# Fitting a minibinder helix to a DUF861 protein

Our target is a DUF861 domain-containing protein from Aeromicrobium yanjiei, possibly just one domain of it. The site is mostly a surface of beta strands, rich in valine and isoleucine, with a few charged residues among them.

Here is the target: MWERGGAVMVETLSLSLNENVEWTGGDPVPAERVIDGEPLFSTIRTVEQGAVTAGFWRCTPGRFQASRTGSDEVFTVIRGAGRVIADGSDAVQLAPGVVVVIRSGWSGVWEIDETIEKAFIITASS

And here is our starting minibinder, 66 residues long: MSEESGLSEEEEEAFQRMRVGIAMKLQIIIFLYLKGLIDEEEFEKLLEKYRKAMEKYEEAREEAAQ

This is the structural model for those sequences.
């Protein structure tokens, strides 16, 4: 129970990403972005306040195109393996504890070898 | 896998969670910098704290794996 009224209201949200997390089944990556496999993703948003969105994302193996417009993202890989490859650049390998910054204007490819789980913070570009 | 050693599967997962937790501190530091909430000097100071925490983590993991 959180407090409202004349005080600053803060929701305390927590999520454990171990065997007690109830991930939903997942949505297919849109076919026009898929290069290989049948990747399914799920998103849990824990913060949506102002220009900031934060939460957790999970995606099963596959290869797909991605881009980011109007926002920046910083994420930490919690589990899994793969890489992200910005257009025209070397791959950045993904493994637990890797932190990645994806700036507005980024485009490239995700290659997921083992289901990735990441904790993300997305902010509007200014 | 030649780098696997004296850690059980449960111990490996525990250390992985610790590593992720420390990495999330870096995530926050980068977020604050990108939002202009800390300047470059503050950013470098916080990065140094992160590096020391990760170094201590690696030392602890090596000790446990012996």
């Amino acid at each position: 129970m959180w407090e409202r009224g004349g005080a600053v209201m803060v929701e305390t949200l927590s999520l454990s990403l171990n065997e007690n997390v109830e991930w939903t089944g997942g949505d297919p990556v849109p076919a026009e972005r898929v290069i290989d496999g049948e990747p399914l993703f799920s998103t849990i948003r824990t913060v949506e306040q102002g220009a900031v969105t934060a939460g957790f994302w999970r995606c099963t193996p596959g290869r797909f195109q991605a881009s980011r417009t109007g926002s920046d993202e910083v994420f930490t890989v919690i589990r899994g393996a793969g890489r992200v490859i910005a257009d025209g650049s070397d791959a950045v390998q993904l493994a637990p504890g890797v932190v990645v910054v994806i700036r507005s204007g980024w485009s490239g490819v995700w290659e997921i070898d083992e289901t990735i789980e990441k904790a993300f913070i997305i902010t509007a570009s200014s | 896998m030649s780098e696997e050693s004296g850690l059980s599967e449960e111990e490996e997962e525990a250390f992985q969670r610790m590593r992720v937790g420390i990495a999330m501190k870096l995530q926050i530091i980068i977020f604050l910098y990108l939002k202009g909430l800390i300047d470059e000097e503050e950013f470098e100071k916080l990065l140094e704290k992160y590096r020391k925490a990760m170094e201590k983590y690696e030392e602890a993991r090596e000790e446990a794996a012996q």

The binder lays its first helix across the site. Each round adds two mutations to the parent sequence, meaning the best design so far, and mutated residues always belong to the binder. All the structures and binding outcomes we discuss are computed, and none has been measured.

## Round 1

We begin with Q16->W and R19->Y. Q16 rests on target P96, while R19 grazes target P96 and G97. The modelled interface deteriorates sharply, so we drop both. W16 hydrogen-bonds to the backbone of target I78 and meets R79, and Y19 covers target P96 and G97. These added contacts don't explain the loss, though binder V20 does lose touch with target P96.

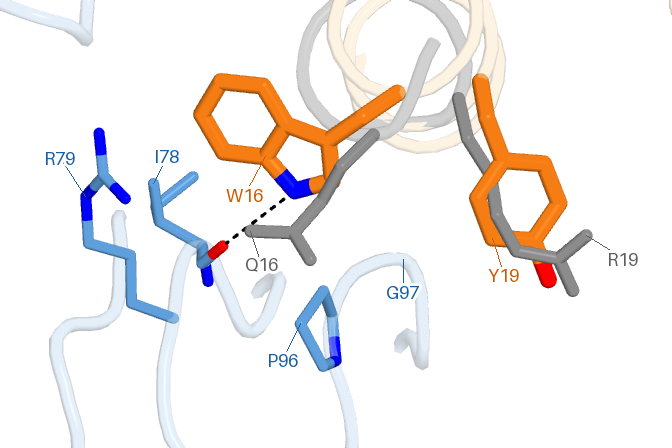
Q16->W and R19->Y, with old side chains gray, new ones orange, and target I78, R79, P96 and G97 blue. Each close-up shows one of several predicted models, with close polar atoms joined by dashes; a bond that most other predictions lack is treated as absent in the text.

## Round 2

Next come V20->I and L34->M. V20 sits against target I78 and P96; L34 hardly reaches target V74, V101 and R103. The modelled interface holds about steady, and the parent sequence stays. I20 keeps valine's partners, and M34 settles against target D72 and V74. Both conservative swaps seem tolerated, unless their effects cancel.

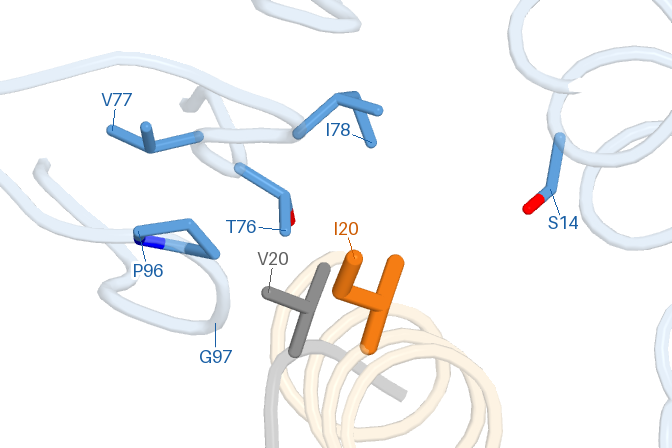
V20->I near target T76, I78 and P96.

## Round 3

Now we pair R19->Y with A23->V. A23 lies against target G97, which R19 only brushes, along with P96. The modelled interface deteriorates badly, and neither mutation survives. No reliable binding arrangement emerges, so we have no contacts to read. Valine may crowd the target, but tyrosine also featured in the first loss.

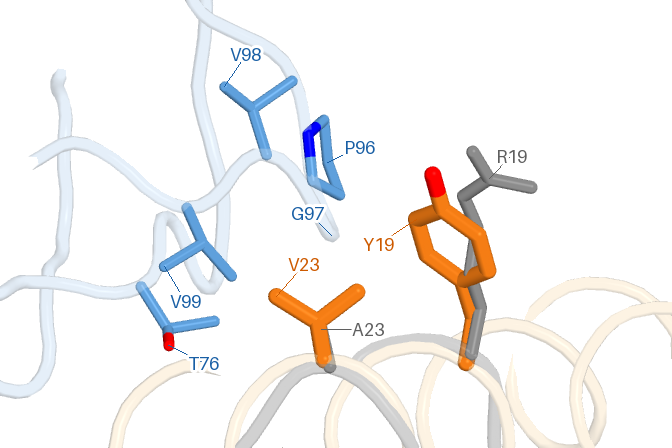
A23->V and R19->Y, overlaid on the parent's pose, near target P96, G97 and V99.

## Round 4

Take A23->G with L34->M. Alanine's contact is target G97, and leucine skims target V74, V101 and R103. The modelled interface improves, giving us a new parent sequence with G23 and M34. G23 only grazes target T76, G97 and V99, while M34 leans on target D72. Removing a methyl group may let the helix sit more comfortably, although glycine is never tested alone.

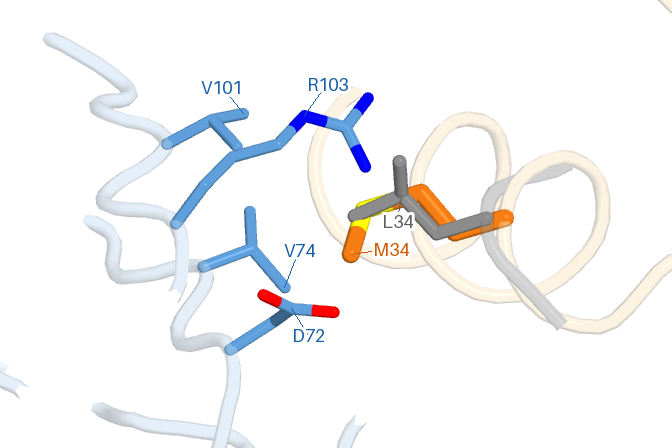
L34->M beside target D72, V74, V101 and R103.

## Round 5

M24->V and M34->N replace methionines that touch target T76 and D72, respectively. We see a large deterioration in the modelled interface and keep both methionines. V24 still meets target T76, but N34 loses target D72 and scarcely reaches R103. Both replacements are shorter, so reach may matter at either position.

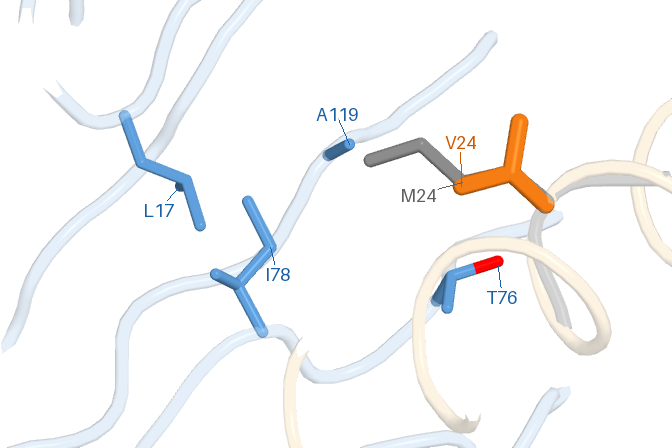
M24->V among target L17, T76, I78 and A119.

## Round 6

What about V20->A and L26->I? V20 contacts target I78 and P96, and L26 contacts target V99. The modelled interface deteriorates, so the parent sequence stands. I26 keeps its partner, but A20 holds only target I78. Despite gains elsewhere, binder K35 also leaves target T123. Alanine may be too small to fill valine's space.

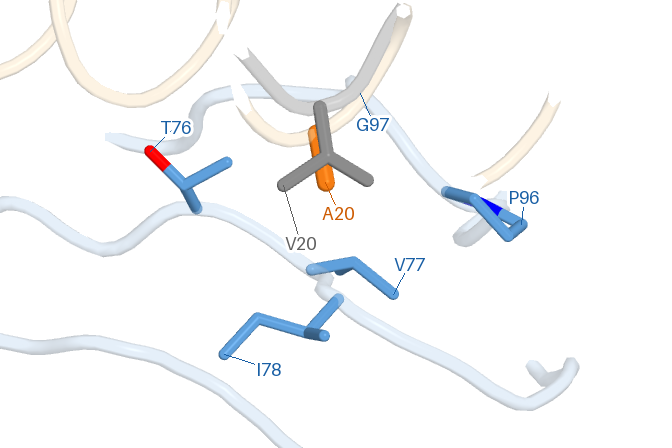
V20->A near target I78, P96 and G97.

## Round 7

Here we make F31->L and M34->R. F31 spans target V52, I121 and T123, and M34 rests on target D72. The modelled interface deteriorates steeply, and both are discarded. L31 retains only target I121. R34 forms a salt bridge with target D72 but also presses against target R103, where repulsion between positive charges may outweigh the attraction.

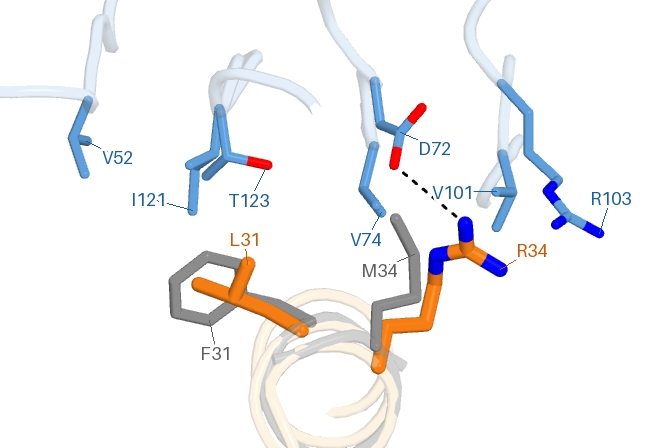
M34->R and F31->L with target V52, D72, R103, I121 and T123.

## Round 8

V20->I returns, with G23->N. Valine touches target I78 and P96; glycine skims target T76, G97 and V99. A severe deterioration of the modelled interface rules this pair out. N23 hydrogen-bonds to the backbone of target G97 and meets V99, while binder M34 loses target D72. This sequence differs from round 2's only at position 23, suggesting that asparagine is too bulky there.

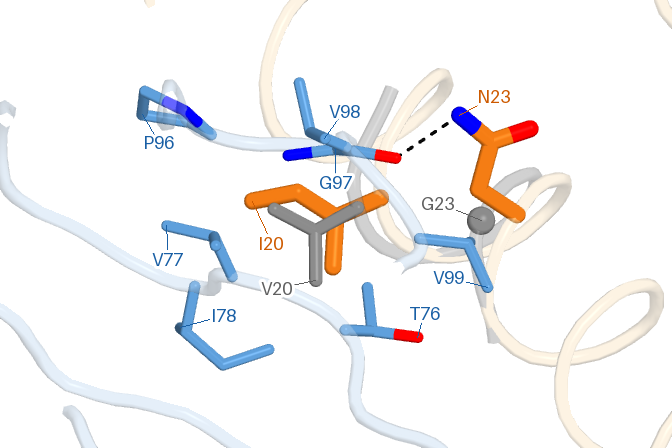
V20->I and G23->N against target I78, P96, G97 and V99.

## Round 9

Consider Q16->E and R19->M. Q16 lies on target P96, and R19 lightly touches target P96, G97 and V98. The modelled interface deteriorates, and we keep neither. E16 stays on target P96, and M19 meets target G97. Both mutations make the binder more negative, but the contacts offer no clear explanation.

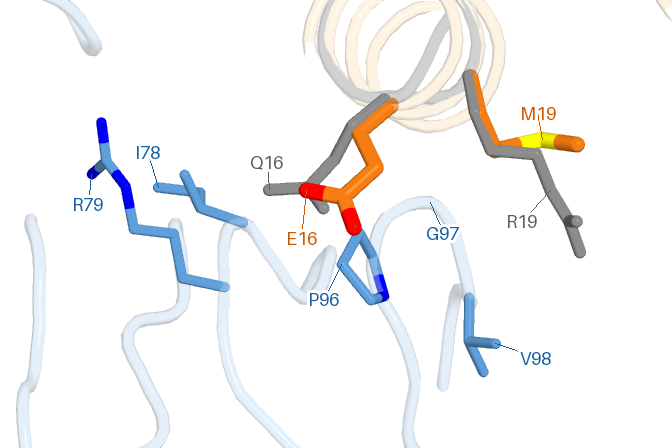
R19->M and Q16->E near target R79, P96, G97 and V98.

## Round 10

With V20->Q and L26->I, we again alter the valine on target I78 and P96 and the leucine on target V99. The modelled interface deteriorates heavily, leaving the parent sequence in place. I26 preserves its contact. Q20 gains a hydrogen bond to the backbone of target I78 but gives up P96. A polar amide probably suits this hydrophobic patch poorly.

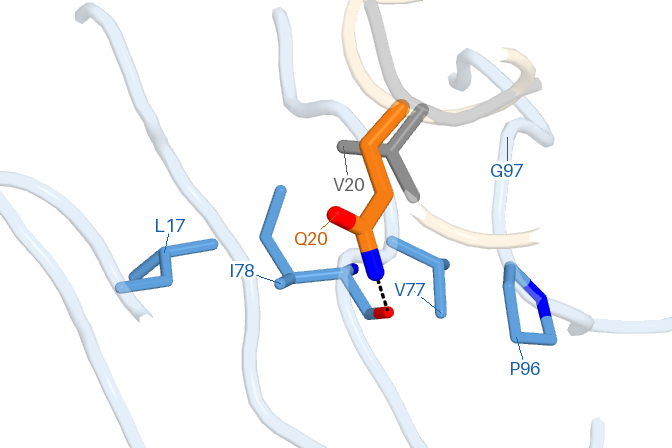
V20->Q beside target L17, I78 and P96.

## Round 11

We turn to Q16->M and F31->Q. Q16 touches target P96, and F31 covers target V52, I121 and T123. Both are dropped, because the modelled interface deteriorates greatly. M16 keeps the same partner. Q31 contacts target V74 and I121 and hydrogen-bonds to T123, which may not repay the cost of taking an amide out of water.

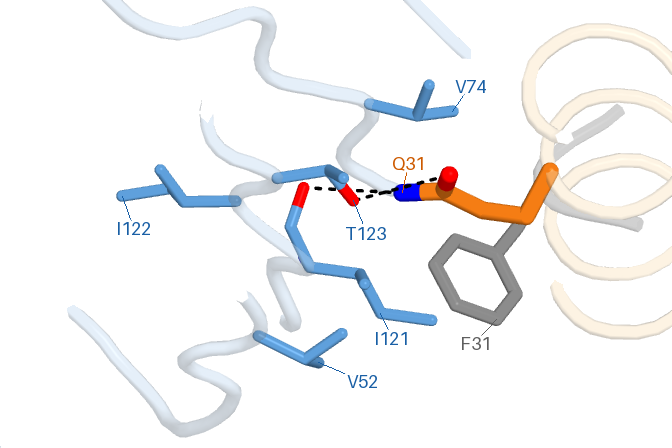
F31->Q among target V52, V74, I121 and T123.

## Round 12

Now try V20->N and G23->N. V20 nestles against target I78 and P96, while G23 brushes target T76, G97 and V99. The modelled interface deteriorates drastically, and the parent sequence remains. The binder has no dependable placement. Earlier rounds suggest two possible causes: polarity at position 20 and bulk at 23.

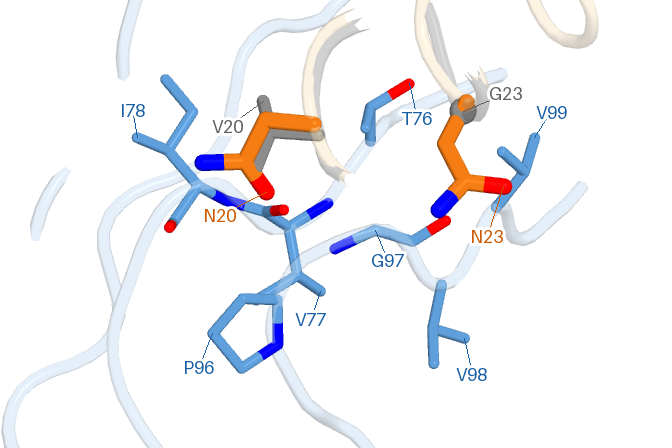
V20->N and G23->N, overlaid on the parent's pose, near target I78, P96, G97 and V99.

## Round 13

V20->L and L26->N change the side chains resting on target I78 and P96, and on target V99. The result is a major deterioration of the modelled interface, so neither goes forward. The binder's position is too uncertain to assign contacts. Leucine's different branching may fit poorly, or asparagine may sacrifice a useful hydrophobic contact.

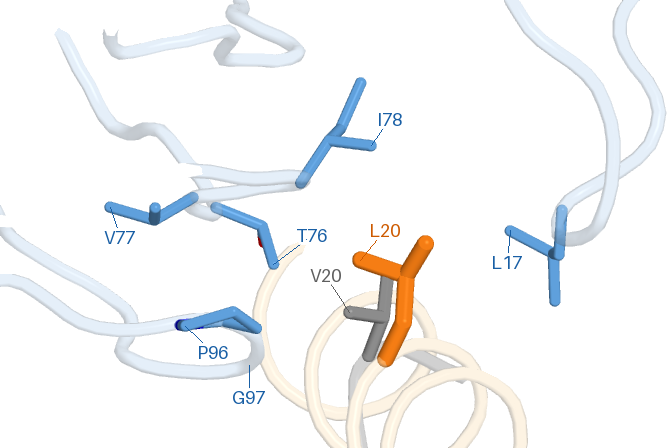
V20->L near target L17, I78 and P96.

## Round 14

Next are Q16->R and F31->V. Glutamine meets target P96; phenylalanine meets target V52, I121 and T123. The modelled interface improves, and R16 and V31 join the parent sequence.

The binder shifts on the target. R16 hydrogen-bonds to the backbone of target I78 and lies against P96 and R79, despite the latter's like charge. V31 sits on target V74 and I121. Elsewhere, binder E13 gains a salt bridge with target R79, binder M34 reaches target R103, and binder K35 hydrogen-bonds to the backbone of target A124. The gain may come from this repositioning, which we cannot credit to either mutation alone.

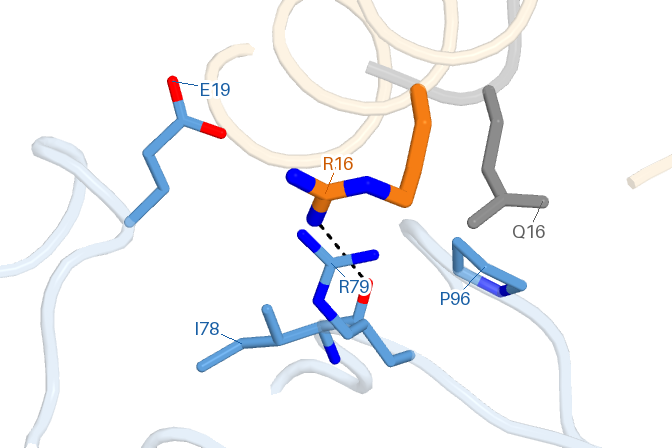
Q16->R beside target E19, I78, R79 and P96.

## Round 15

We try V20->Y and I30->M. V20 contacts target I78 and P96, and I30 contacts target V74 and V101. The modelled interface deteriorates sharply, and we set both aside. No trustworthy bound arrangement appears. Tyrosine may be too large, though losing isoleucine's compact shape could also contribute.

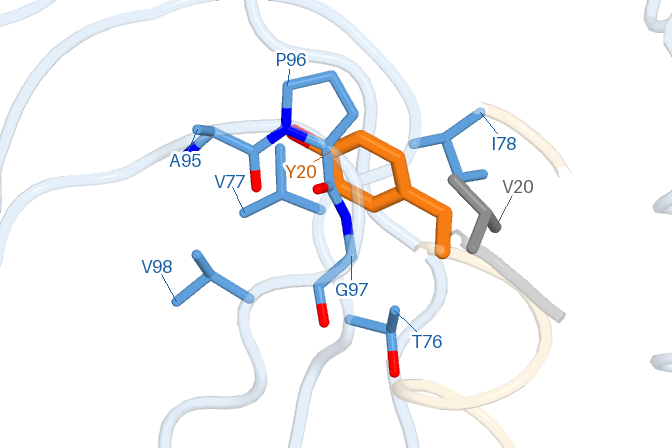
V20->Y, overlaid on the parent's pose, near target I78, A95 and P96.

## Round 16

Take R16->F and L37->E. R16 hydrogen-bonds to the backbone of target I78 and touches R79 and P96; L37, in a binder loop, has no lasting target contact. The modelled interface deteriorates, so we retain the parent sequence. E37 likewise stays clear. F16 touches the same target residues as arginine but cannot form its hydrogen bond, and binder K35 loses its bond to target A124. Those losses plausibly explain the decline.

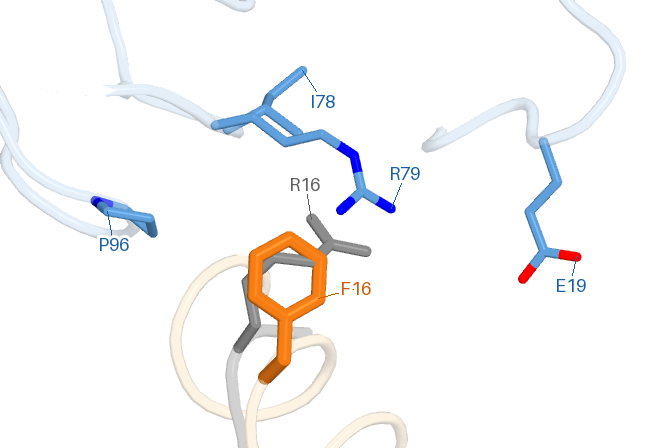
R16->F beside target E19, I78, R79 and P96.

## What this target wants

The best design comes from round 14 and carries Q16->R, A23->G, F31->V and L34->M. Its interface is confidently predicted and greatly improved over the start.

Here is its sequence: MSEESGLSEEEEEAFRRMRVGIGMKLQIIIVLYMKGLIDEEEFEKLLEKYRKAMEKYEEAREEAAQ

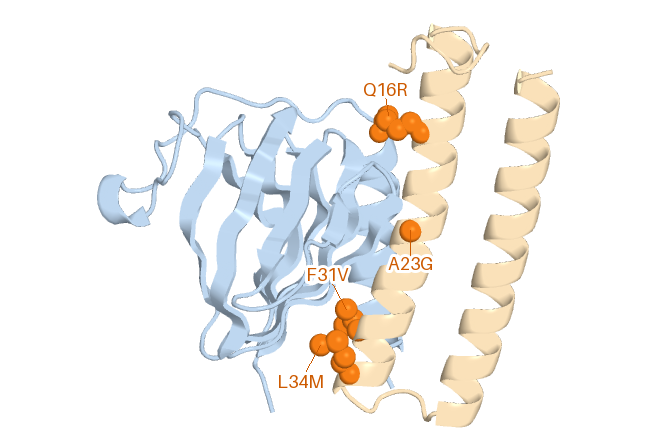
The final complex, with the target pale blue, the binder pale orange, and side chains changed from the start as orange spheres.

The predictions favor a helix with a closely fitted hydrophobic face. Binder V20 sits on target I78 and P96, M24 on target L17, T76 and I78, L26 on target V99, and I30 on target V74 and V101. In the middle, binder Q27 hydrogen-bonds to target T76 and the backbone of V74 and A119, while binder I28 and L32 reach target W2. Those three binder residues are never varied, so their importance is untested.

Toward the ends, the predictions favor R16 together with V31, a flexible methionine at 34, and polar links: binder E13 to target R79, binder R17 to target E19, and binder K35 to the target backbone.

Since the mutations come in pairs, the cautions are tentative. The predictions favor glycine at binder position 23, with nothing larger than alanine, and valine or isoleucine at 20, with nothing polar or aromatic. They disfavor aromatics at 16, tyrosine at 19, and asparagine or arginine at 34. A new hydrogen bond or salt bridge is no guarantee of a better predicted interface, because the side chain must also suit its neighbors.